A tryptophan in a surface loop, followed by an arginine and, a little further on, a proline and a phenylalanine, marks the site considered here on a HAD family hydrolase. The binder is an 80-residue minibinder. Every structure and binding effect described below is computed, not measured.

Target sequence: MVSDAVTTAFDPDDVRTLDGAAEAVAAAADRGPVAVLSNCSVPGLVERTLARSDLDADRFDAIVASVDAGWRKPFDAAFEHAADALGVDAASLVHVGDDPRADGGIRTLGGTFVDVSDVPLTELPAYLEAES

Starting binder sequence: QSLLFKDEKKFKEIFGDDEEAIAVFKNYYKVYLGYGFAESLEDFIEIFLEEYGPDEVLASMPEKERKVFEKILKRLKEYQ

In silico complex, binder last:
Amino acid sequence: MVSDAVTTAFDPDDVRTLDGAAEAVAAAADRGPVAVLSNCSVPGLVERTLARSDLDADRFDAIVASVDAGWRKPFDAAFEHAADALGVDAASLVHVGDDPRADGGIRTLGGTFVDVSDVPLTELPAYLEAES
Amino acid sequence: QSLLFKDEKKFKEIFGDDEEAIAVFKNYYKVYLGYGFAESLEDFIEIFLEEYGPDEVLASMPEKERKVFEKILKRLKEYQ
């Protein structure tokens, strides 16, 4: 059972590398599978935006946009699509984001929502280590 | 218990037998209520119409989701 699968929100319209983002992704990838789960309706945009960013797209095991999943967060199907792509149950996901109205939906499936306003990305590696 | 449980009859009243519309609307309601963005079903209906009613918001959704949202919005407007 993979207990430390992480999904992260990603907004291609506001592509800025936040402090600690690369380190947070690396820490998550060390613990288990990692995916992007984005409310993006434009095919391929998340992938192209990641390619232009400071983030290492190869660290993500899956890149899921709502256009491909057919549903946006907070609806259950969006998180289930990402969980399926990672080969885990949605209840085992740790979903990192900044918008409880969308990202908080993971909690209806029994997963964990990490709000970056509470746990900044610079603190995520320590958070994930303590969670274990 | 959950406020969602006591609102189940209202979902059927508003949406009839449209289980897809109910599932989507109820999911959004649970999240908004749980985080304090809405205080009641009536409050949430008003918020939903305001946040998801604009054409530009609907256009930003995947096609299948947009069609469900259009049904939800129609039924909410009829209910009020």

In the starting model, binder helix 2 runs from target Trp71, Pro74 and Phe75 to a helical patch bearing Pro100, Arg101 and Arg107. Binder helix 5 and the loop before it gather around target Trp71 and Arg72. Each design is made from, and compared with, the best one so far, called the parent.

## Design 1: positions 27, 28 and 42

With glutamine in place of both Asn27 and Tyr28, and aspartate in place of Glu42, the binder is predicted to bind far more weakly. No reliable complex emerges. In the parent's helix 2, Asn27 hydrogen-bonds to the backbone of target Asp76 and Tyr28 rests on target Pro74, while Glu42 in helix 3 makes no lasting contact. Losing the ring against proline is a plausible cause, although it is not isolated here.

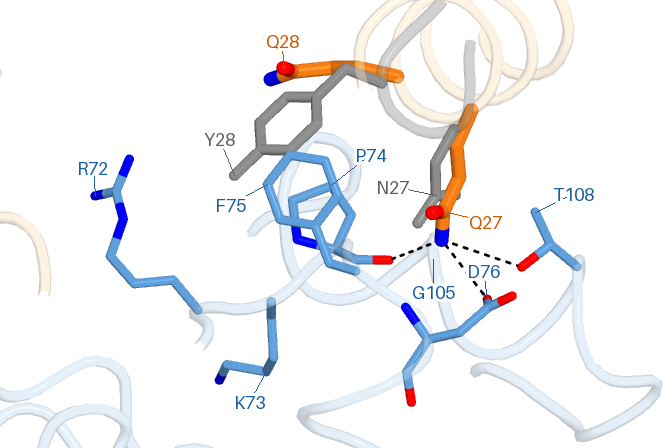
Glutamine in place of Asn27 and Tyr28 near target Pro74, Phe75 and Asp76, with old side chains gray, new ones orange and target residues blue. Only one of the repeated predictions is pictured each time, with dashes for its possible hydrogen bonds; the discussion ignores those that don't recur across predictions.

## Design 2: positions 20, 24 and 64

Aspartate in place of Glu20, arginine in place of Val24 and methionine in place of Lys64 are expected to reduce affinity sharply. The binding position becomes uncertain. All three parent residues meet target Trp71, Glu20 only marginally, and Val24 also touches target Phe75. A long, charged arginine probably fits poorly beside these rings, though the other substitutions may contribute.

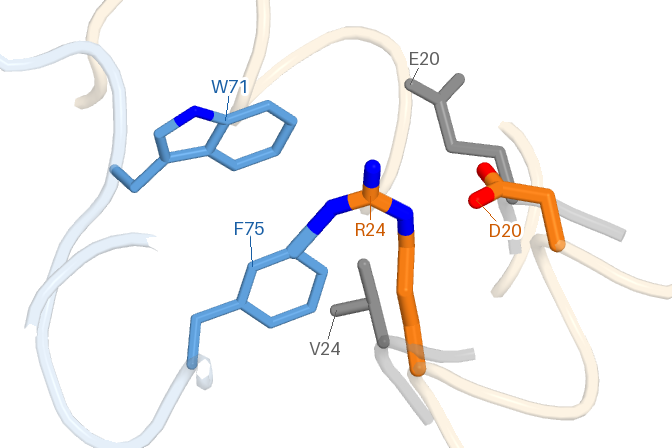
Arginine in place of Val24 and aspartate in place of Glu20, with target Trp71 and Phe75.

## Design 3: position 28

Methionine in place of Tyr28, alone, gives a much poorer predicted binder. It has no dependable placement on the target. Aromatic rings stack favorably on proline, and a flexible hydrophobic chain apparently cannot stand in for tyrosine against target Pro74.

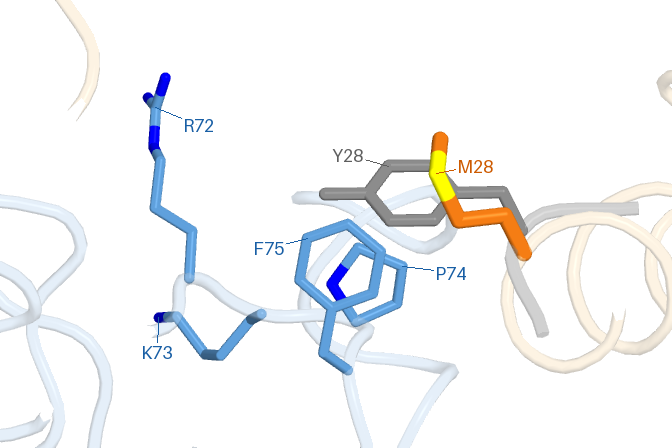
Methionine in place of Tyr28, with target Arg72, Lys73, Pro74 and Phe75.

## Design 4: positions 62 and 65

This design has glutamate in place of Pro62 and phenylalanine in place of Glu65, and is predicted to bind much more weakly. The complex is left undefined. The parent's loop residue Pro62 nestles against target Ser66, Val67, Gly70 and Arg72, while its Glu65, in helix 5, touches target Trp71 and hydrogen-bonds to the Arg72 backbone. Phenylalanine cannot make that bond, and removing proline may loosen the loop.

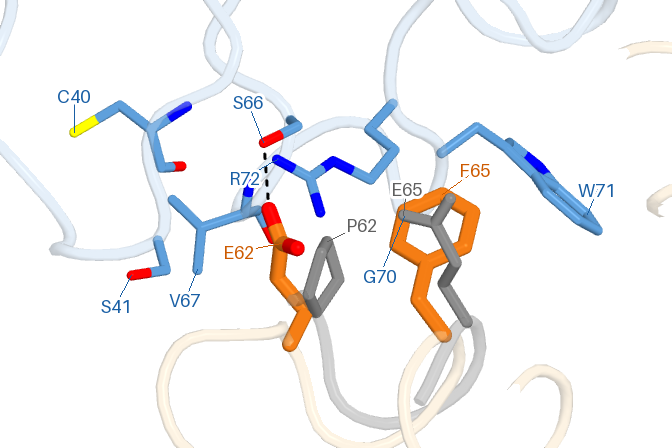
Glutamate in place of Pro62 and phenylalanine in place of Glu65, near target Ser66, Trp71 and Arg72.

## Design 5: positions 35 and 64

Phenylalanine in place of Tyr35 and tyrosine in place of Lys64 are expected to reduce affinity. Binder Phe35 still covers target Pro100, Gly104, Arg107 and Phe113, but lacks the hydroxyl that bonded to Arg107. Binder position 64 stays against target Trp71. Target Arg72 gains a salt bridge with binder Glu65 and loses contact with binder Pro62. The missing hydrogen bond may account for the decline, but neither substitution is tested alone.

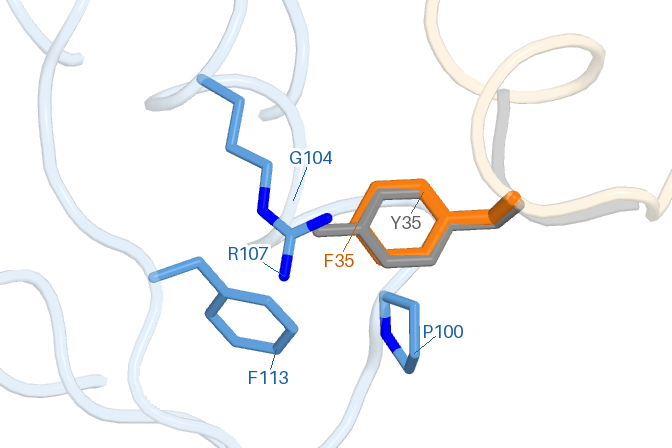
Phenylalanine in place of Tyr35, with target Pro100, Gly104, Arg107 and Phe113.

## Design 6: positions 24, 57 and 61

A far poorer predicted binder results from asparagine in place of Val24, tyrosine in place of Val57 and glutamine in place of Met61. It finds no convincing position. In the parent, Val24 meets target Trp71 and Phe75, Met61 lies along target Arg72, and Val57 in helix 4 grazes that arginine. Polar amides may serve these packing roles badly, or the tyrosine may crowd its neighbors.

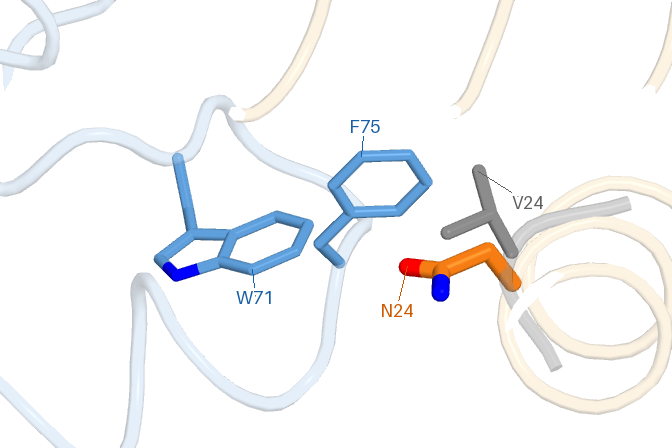
Asparagine in place of Val24, beside target Trp71 and Phe75.

## Design 7: positions 31 and 61

Alanine in place of Val31, together with valine in place of Met61, is expected to reduce affinity greatly. The model offers no trustworthy interface. Both substitutions shorten side chains that reach the target, Val31 to its Pro74 and Arg101 and Met61 to its Arg72, so either could leave a gap.

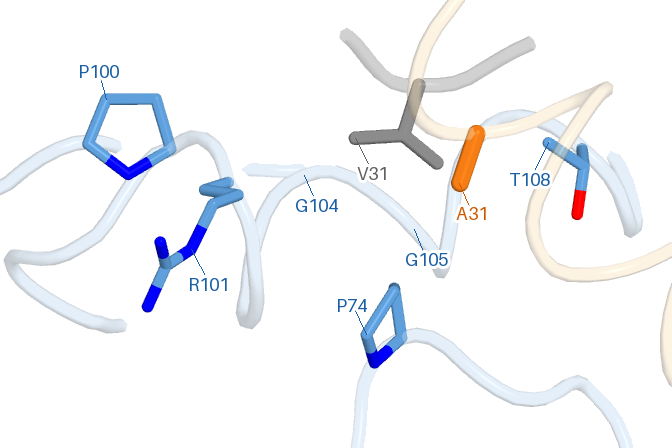
Alanine in place of Val31, near target Pro74, Arg101 and Gly104.

## Design 8: positions 20, 27 and 64

With aspartate in place of Glu20, serine in place of Asn27 and isoleucine in place of Lys64, the design is predicted to bind about as well as the parent, which is retained. Asp20 loses a faint contact with target Trp71, while Ile64 still meets that ring. Ser27 keeps touching target Phe75 but drops the bond to the Asp76 backbone, suggesting that this bond is dispensable. Binder Ala23 gains contact with target Phe75, and binder Tyr35 loses its packing against target Arg107.

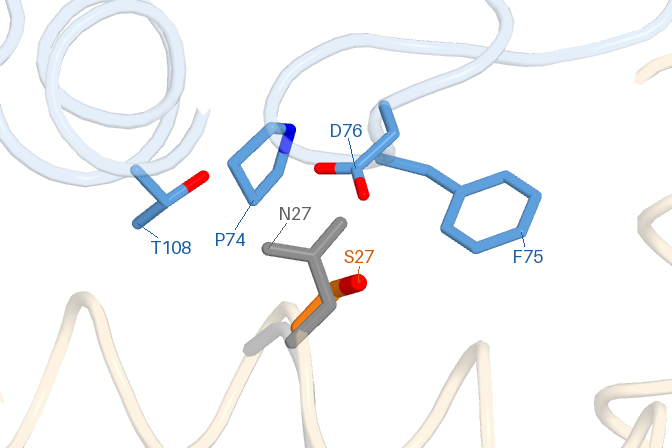
Serine in place of Asn27, with target Pro74, Phe75, Asp76 and Thr108.

## Design 9: positions 27 and 34

Glutamine in place of Asn27 and tyrosine in place of Gly34 are expected to enhance affinity, and both pass into the new parent. One methylene longer than asparagine, Gln27 hydrogen-bonds to target Asp76, Thr108 and the Pro74 backbone while lying against Phe75. Further along helix 2, where glycine made no stable contact, Tyr34 leans on target Arg107 and hydrogen-bonds to it.

Binder Tyr35 gives up its own bond to that arginine, and binder Pro62 leaves target Ser66 and Arg72. Binder Val31 now reaches target Gly104, and binder Glu65 forms a salt bridge with target Arg72. The wider polar network probably helps, although the credit cannot be divided. The result also makes Gln27 an unlikely sole cause of the loss in design 1.

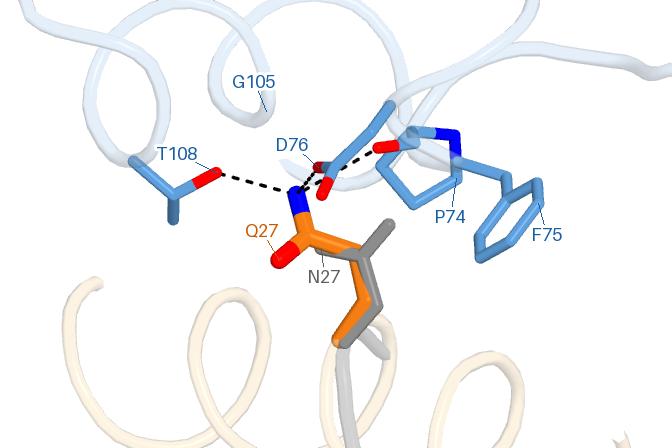
Glutamine in place of Asn27, with target Pro74, Phe75, Asp76 and Thr108.

## Design 10: positions 28, 34 and 61

Carrying methionine in place of Tyr28, glutamate in place of Tyr34 and valine in place of Met61, the binder is predicted to bind far more weakly. Its placement is unresolved. The replaced residues contacted target Pro74, Arg107 and Arg72, respectively. Glutamate could in principle pair with arginine, but design 3 suggests that Met28 is enough to undo the interface.

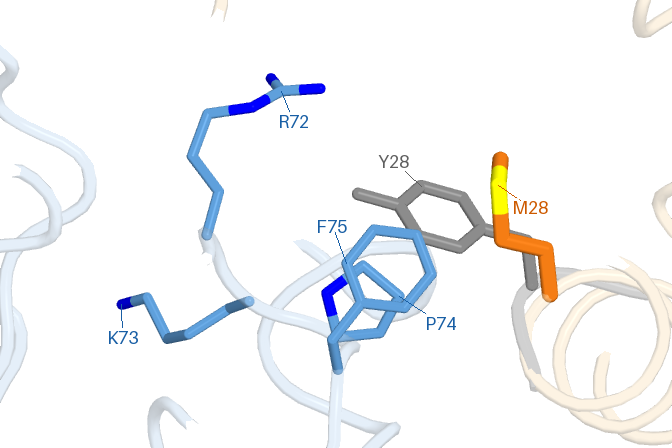
Methionine in place of Tyr28, beside the target loop from Arg72 to Phe75.

## Design 11: position 23

Serine in place of Ala23 makes a poorer predicted binder. Either residue, on helix 2, only brushes target Phe75, and binder Pro62 regains contact with target Ser66. These contacts do not explain the decline; serine's lower helix propensity is one possibility.

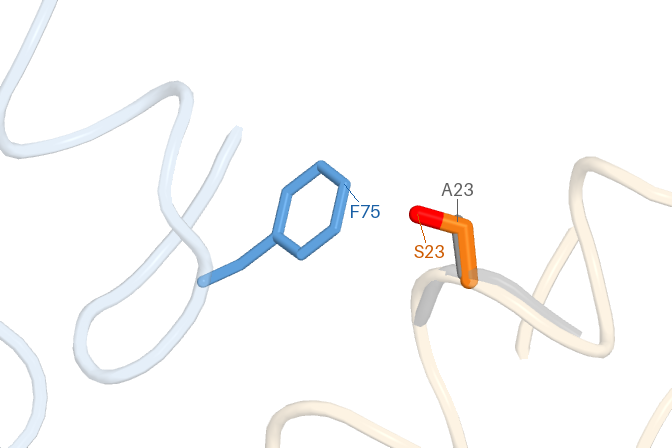
Serine in place of Ala23, beside target Phe75.

## Design 12: position 52

With leucine in place of Tyr52, the design is predicted to bind more tightly and becomes the parent. The tyrosine, in helix 3, scarcely reached target Arg72, and leucine has no persistent target contact. Elsewhere, binder Pro62 gains contacts with target Ser66, Val67 and Trp71, while binder Val31 loses target Gly104. The benefit therefore seems indirect, perhaps from altered internal packing that seats the binder's loop better.

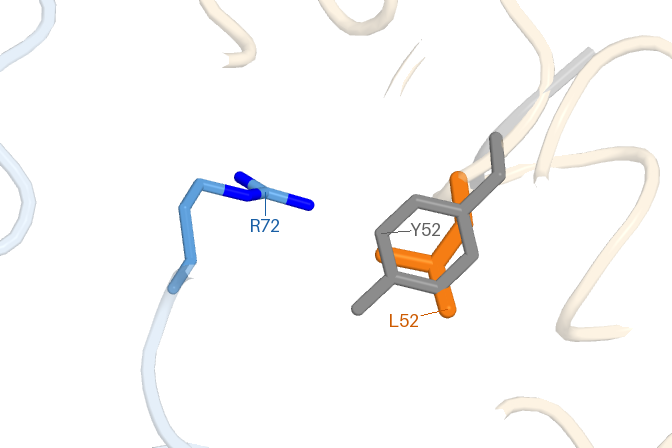
Leucine in place of Tyr52, with target Arg72.

## Design 13: positions 52, 69 and 70

Tyrosine in place of Leu52, histidine in place of Phe69 and leucine in place of Glu70 are expected to reduce affinity severely. No credible complex is obtained. The first substitution reverses design 12. In the parent's helix 5, Phe69 only skims target Arg72 and Glu70 makes no regular contact, so direct contacts explain little. A polar histidine may disturb the binder's own packing.

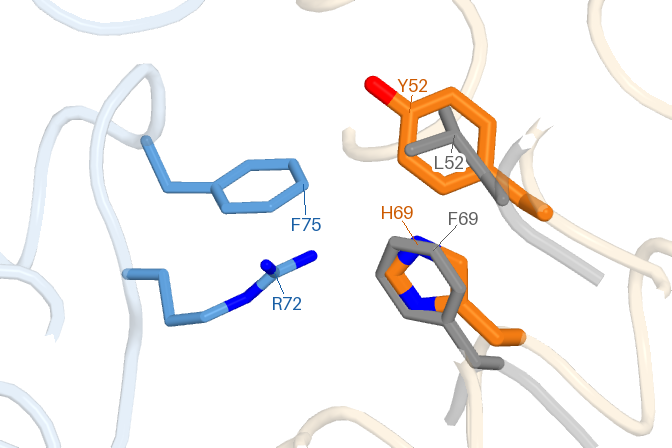
Histidine in place of Phe69 and tyrosine in place of Leu52, with target Arg72 and Phe75.

## Design 14: position 28

Methionine in place of Tyr28, now alone in the current parent, yields a much poorer predicted binder. As in design 3, no clear binding mode remains. The substitutions acquired since then apparently cannot compensate for losing the ring on target Pro74.

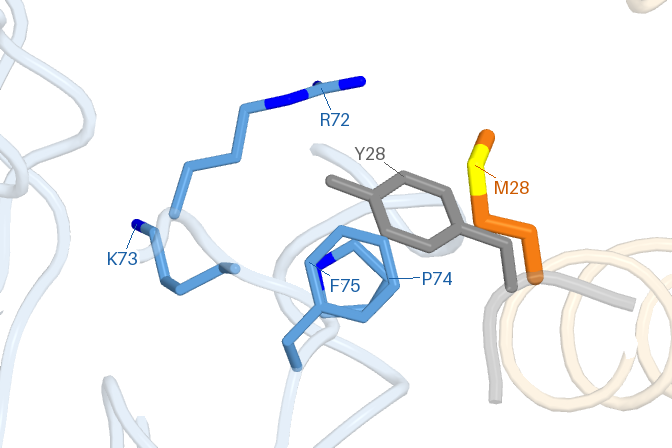
Methionine in place of Tyr28, near target Lys73, Pro74 and Phe75.

## Design 15: positions 3, 54 and 61

Valine in place of Leu3, aspartate in place of Pro54 and leucine in place of Met61 give a better predicted binder, and all three are carried forward. All lie in loops, and only position 61 consistently meets the target, with leucine taking over methionine's contact with Arg72. Binder Phe37 and Glu65 lose packing against target Pro100 and Arg72, respectively, and binder Ser60 loses its backbone hydrogen bond to target Ser41. The contacts do not account for the gain, which might arise from loop conformation.

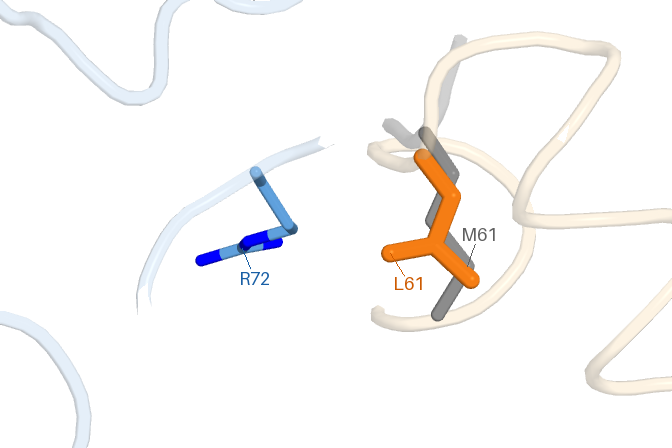
Leucine in place of Met61, beside target Arg72.

## Design 16: positions 27 and 62

With asparagine in place of Gln27 and serine in place of Pro62, the binder is predicted to bind much more weakly. Asn27 still touches target Phe75 and bonds to the Pro74 and Asp76 backbone, but no longer reaches Thr108. Ser62 trades proline's packing against target Ser66, Gly70 and Trp71 for a backbone hydrogen bond to target Ser41. The contacts lost in design 15 return, while binder Ser60 loses a hydrogen bond to target Arg72. Shorter reach and a looser loop may both contribute.

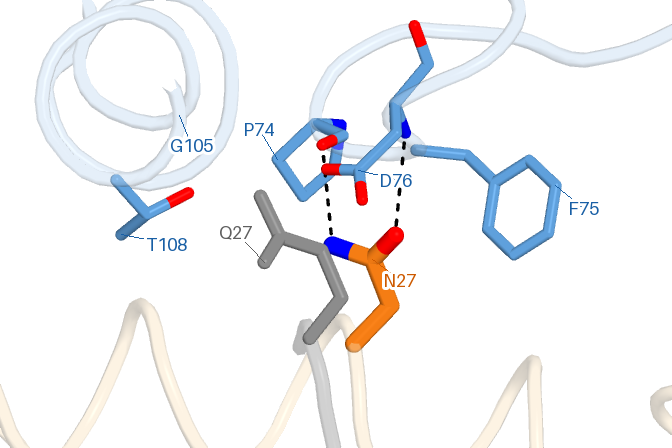
Asparagine in place of Gln27, with target Pro74, Phe75, Asp76 and Thr108.

## Design 17: positions 37 and 65

Valine in place of Phe37 and arginine in place of Glu65 are expected to reduce affinity greatly. The interface cannot be modelled reliably. Valine removes the binder loop's ring from target Arg101. The new arginine replaces a carboxylate bonded to the backbone of target Arg72, and may be repelled by that residue's charge. Either effect could be responsible.

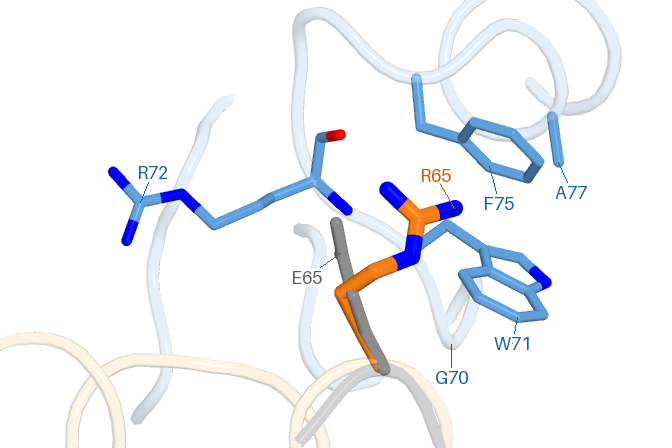
Arginine in place of Glu65, laid onto the parent's pose, near target Gly70, Trp71 and Arg72.

## Design 18: positions 20 and 28

Isoleucine in place of both Glu20 and Tyr28 produces a far poorer predicted binder. It lacks a well-defined position on the target. In this parent, Glu20 lies against target Trp71 and Tyr28 against target Pro74. Isoleucine, like glutamine and methionine, offers proline no aromatic face, although position 20 may share responsibility.

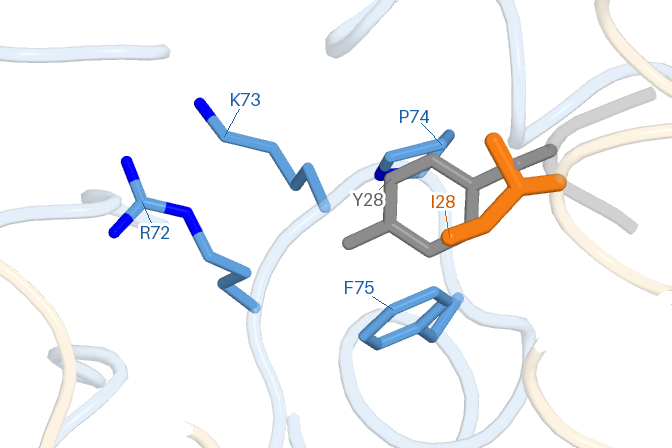
Isoleucine in place of Tyr28, with target Arg72, Lys73, Pro74 and Phe75.

## Final design and preferences of the site

Design 15 is the best overall and is predicted to bind far more tightly than the starting binder, with a confidently modelled interface. Its new residues are Val3, Gln27, Tyr34, Leu52, Asp54 and Leu61.

Final sequence: QSVLFKDEKKFKEIFGDDEEAIAVFKQYYKVYLYYGFAESLEDFIEIFLEELGDDEVLASLPEKERKVFEKILKRLKEYQ

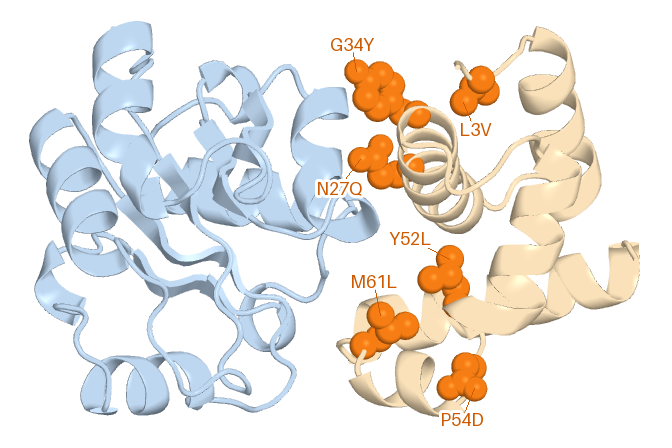
The final complex, with the target pale blue, the binder pale orange and side chains that differ from the start as orange spheres.

On binder helix 2, the predictions most clearly favor tyrosine at position 28, against target Pro74. Every design with a nonaromatic residue there fares much worse, including those with methionine as the only change. The favored helix also has valines at 24 and 31 against target Phe75 and Pro74, and a glutamine at 27 long enough to link target Asp76 and Thr108. Its tyrosines at 34 and 35 cover target Arg107 and the Pro100 patch, while binder Tyr32 and Phe37 set their rings against target Arg101.

Around target Trp71 and Arg72, the predictions favor a binder with leucine or methionine at 61, a rigid proline at 62 and a hydrogen-bonding glutamate at 65. Behind the interface, they prefer leucine to tyrosine at 52 and alanine to serine at 23. They disfavor polar or charged residues at 24, shortening to alanine at 31 or valine at 37 and 61, and replacing Pro62 or Glu65, although these last cautions all rest on designs with several substitutions.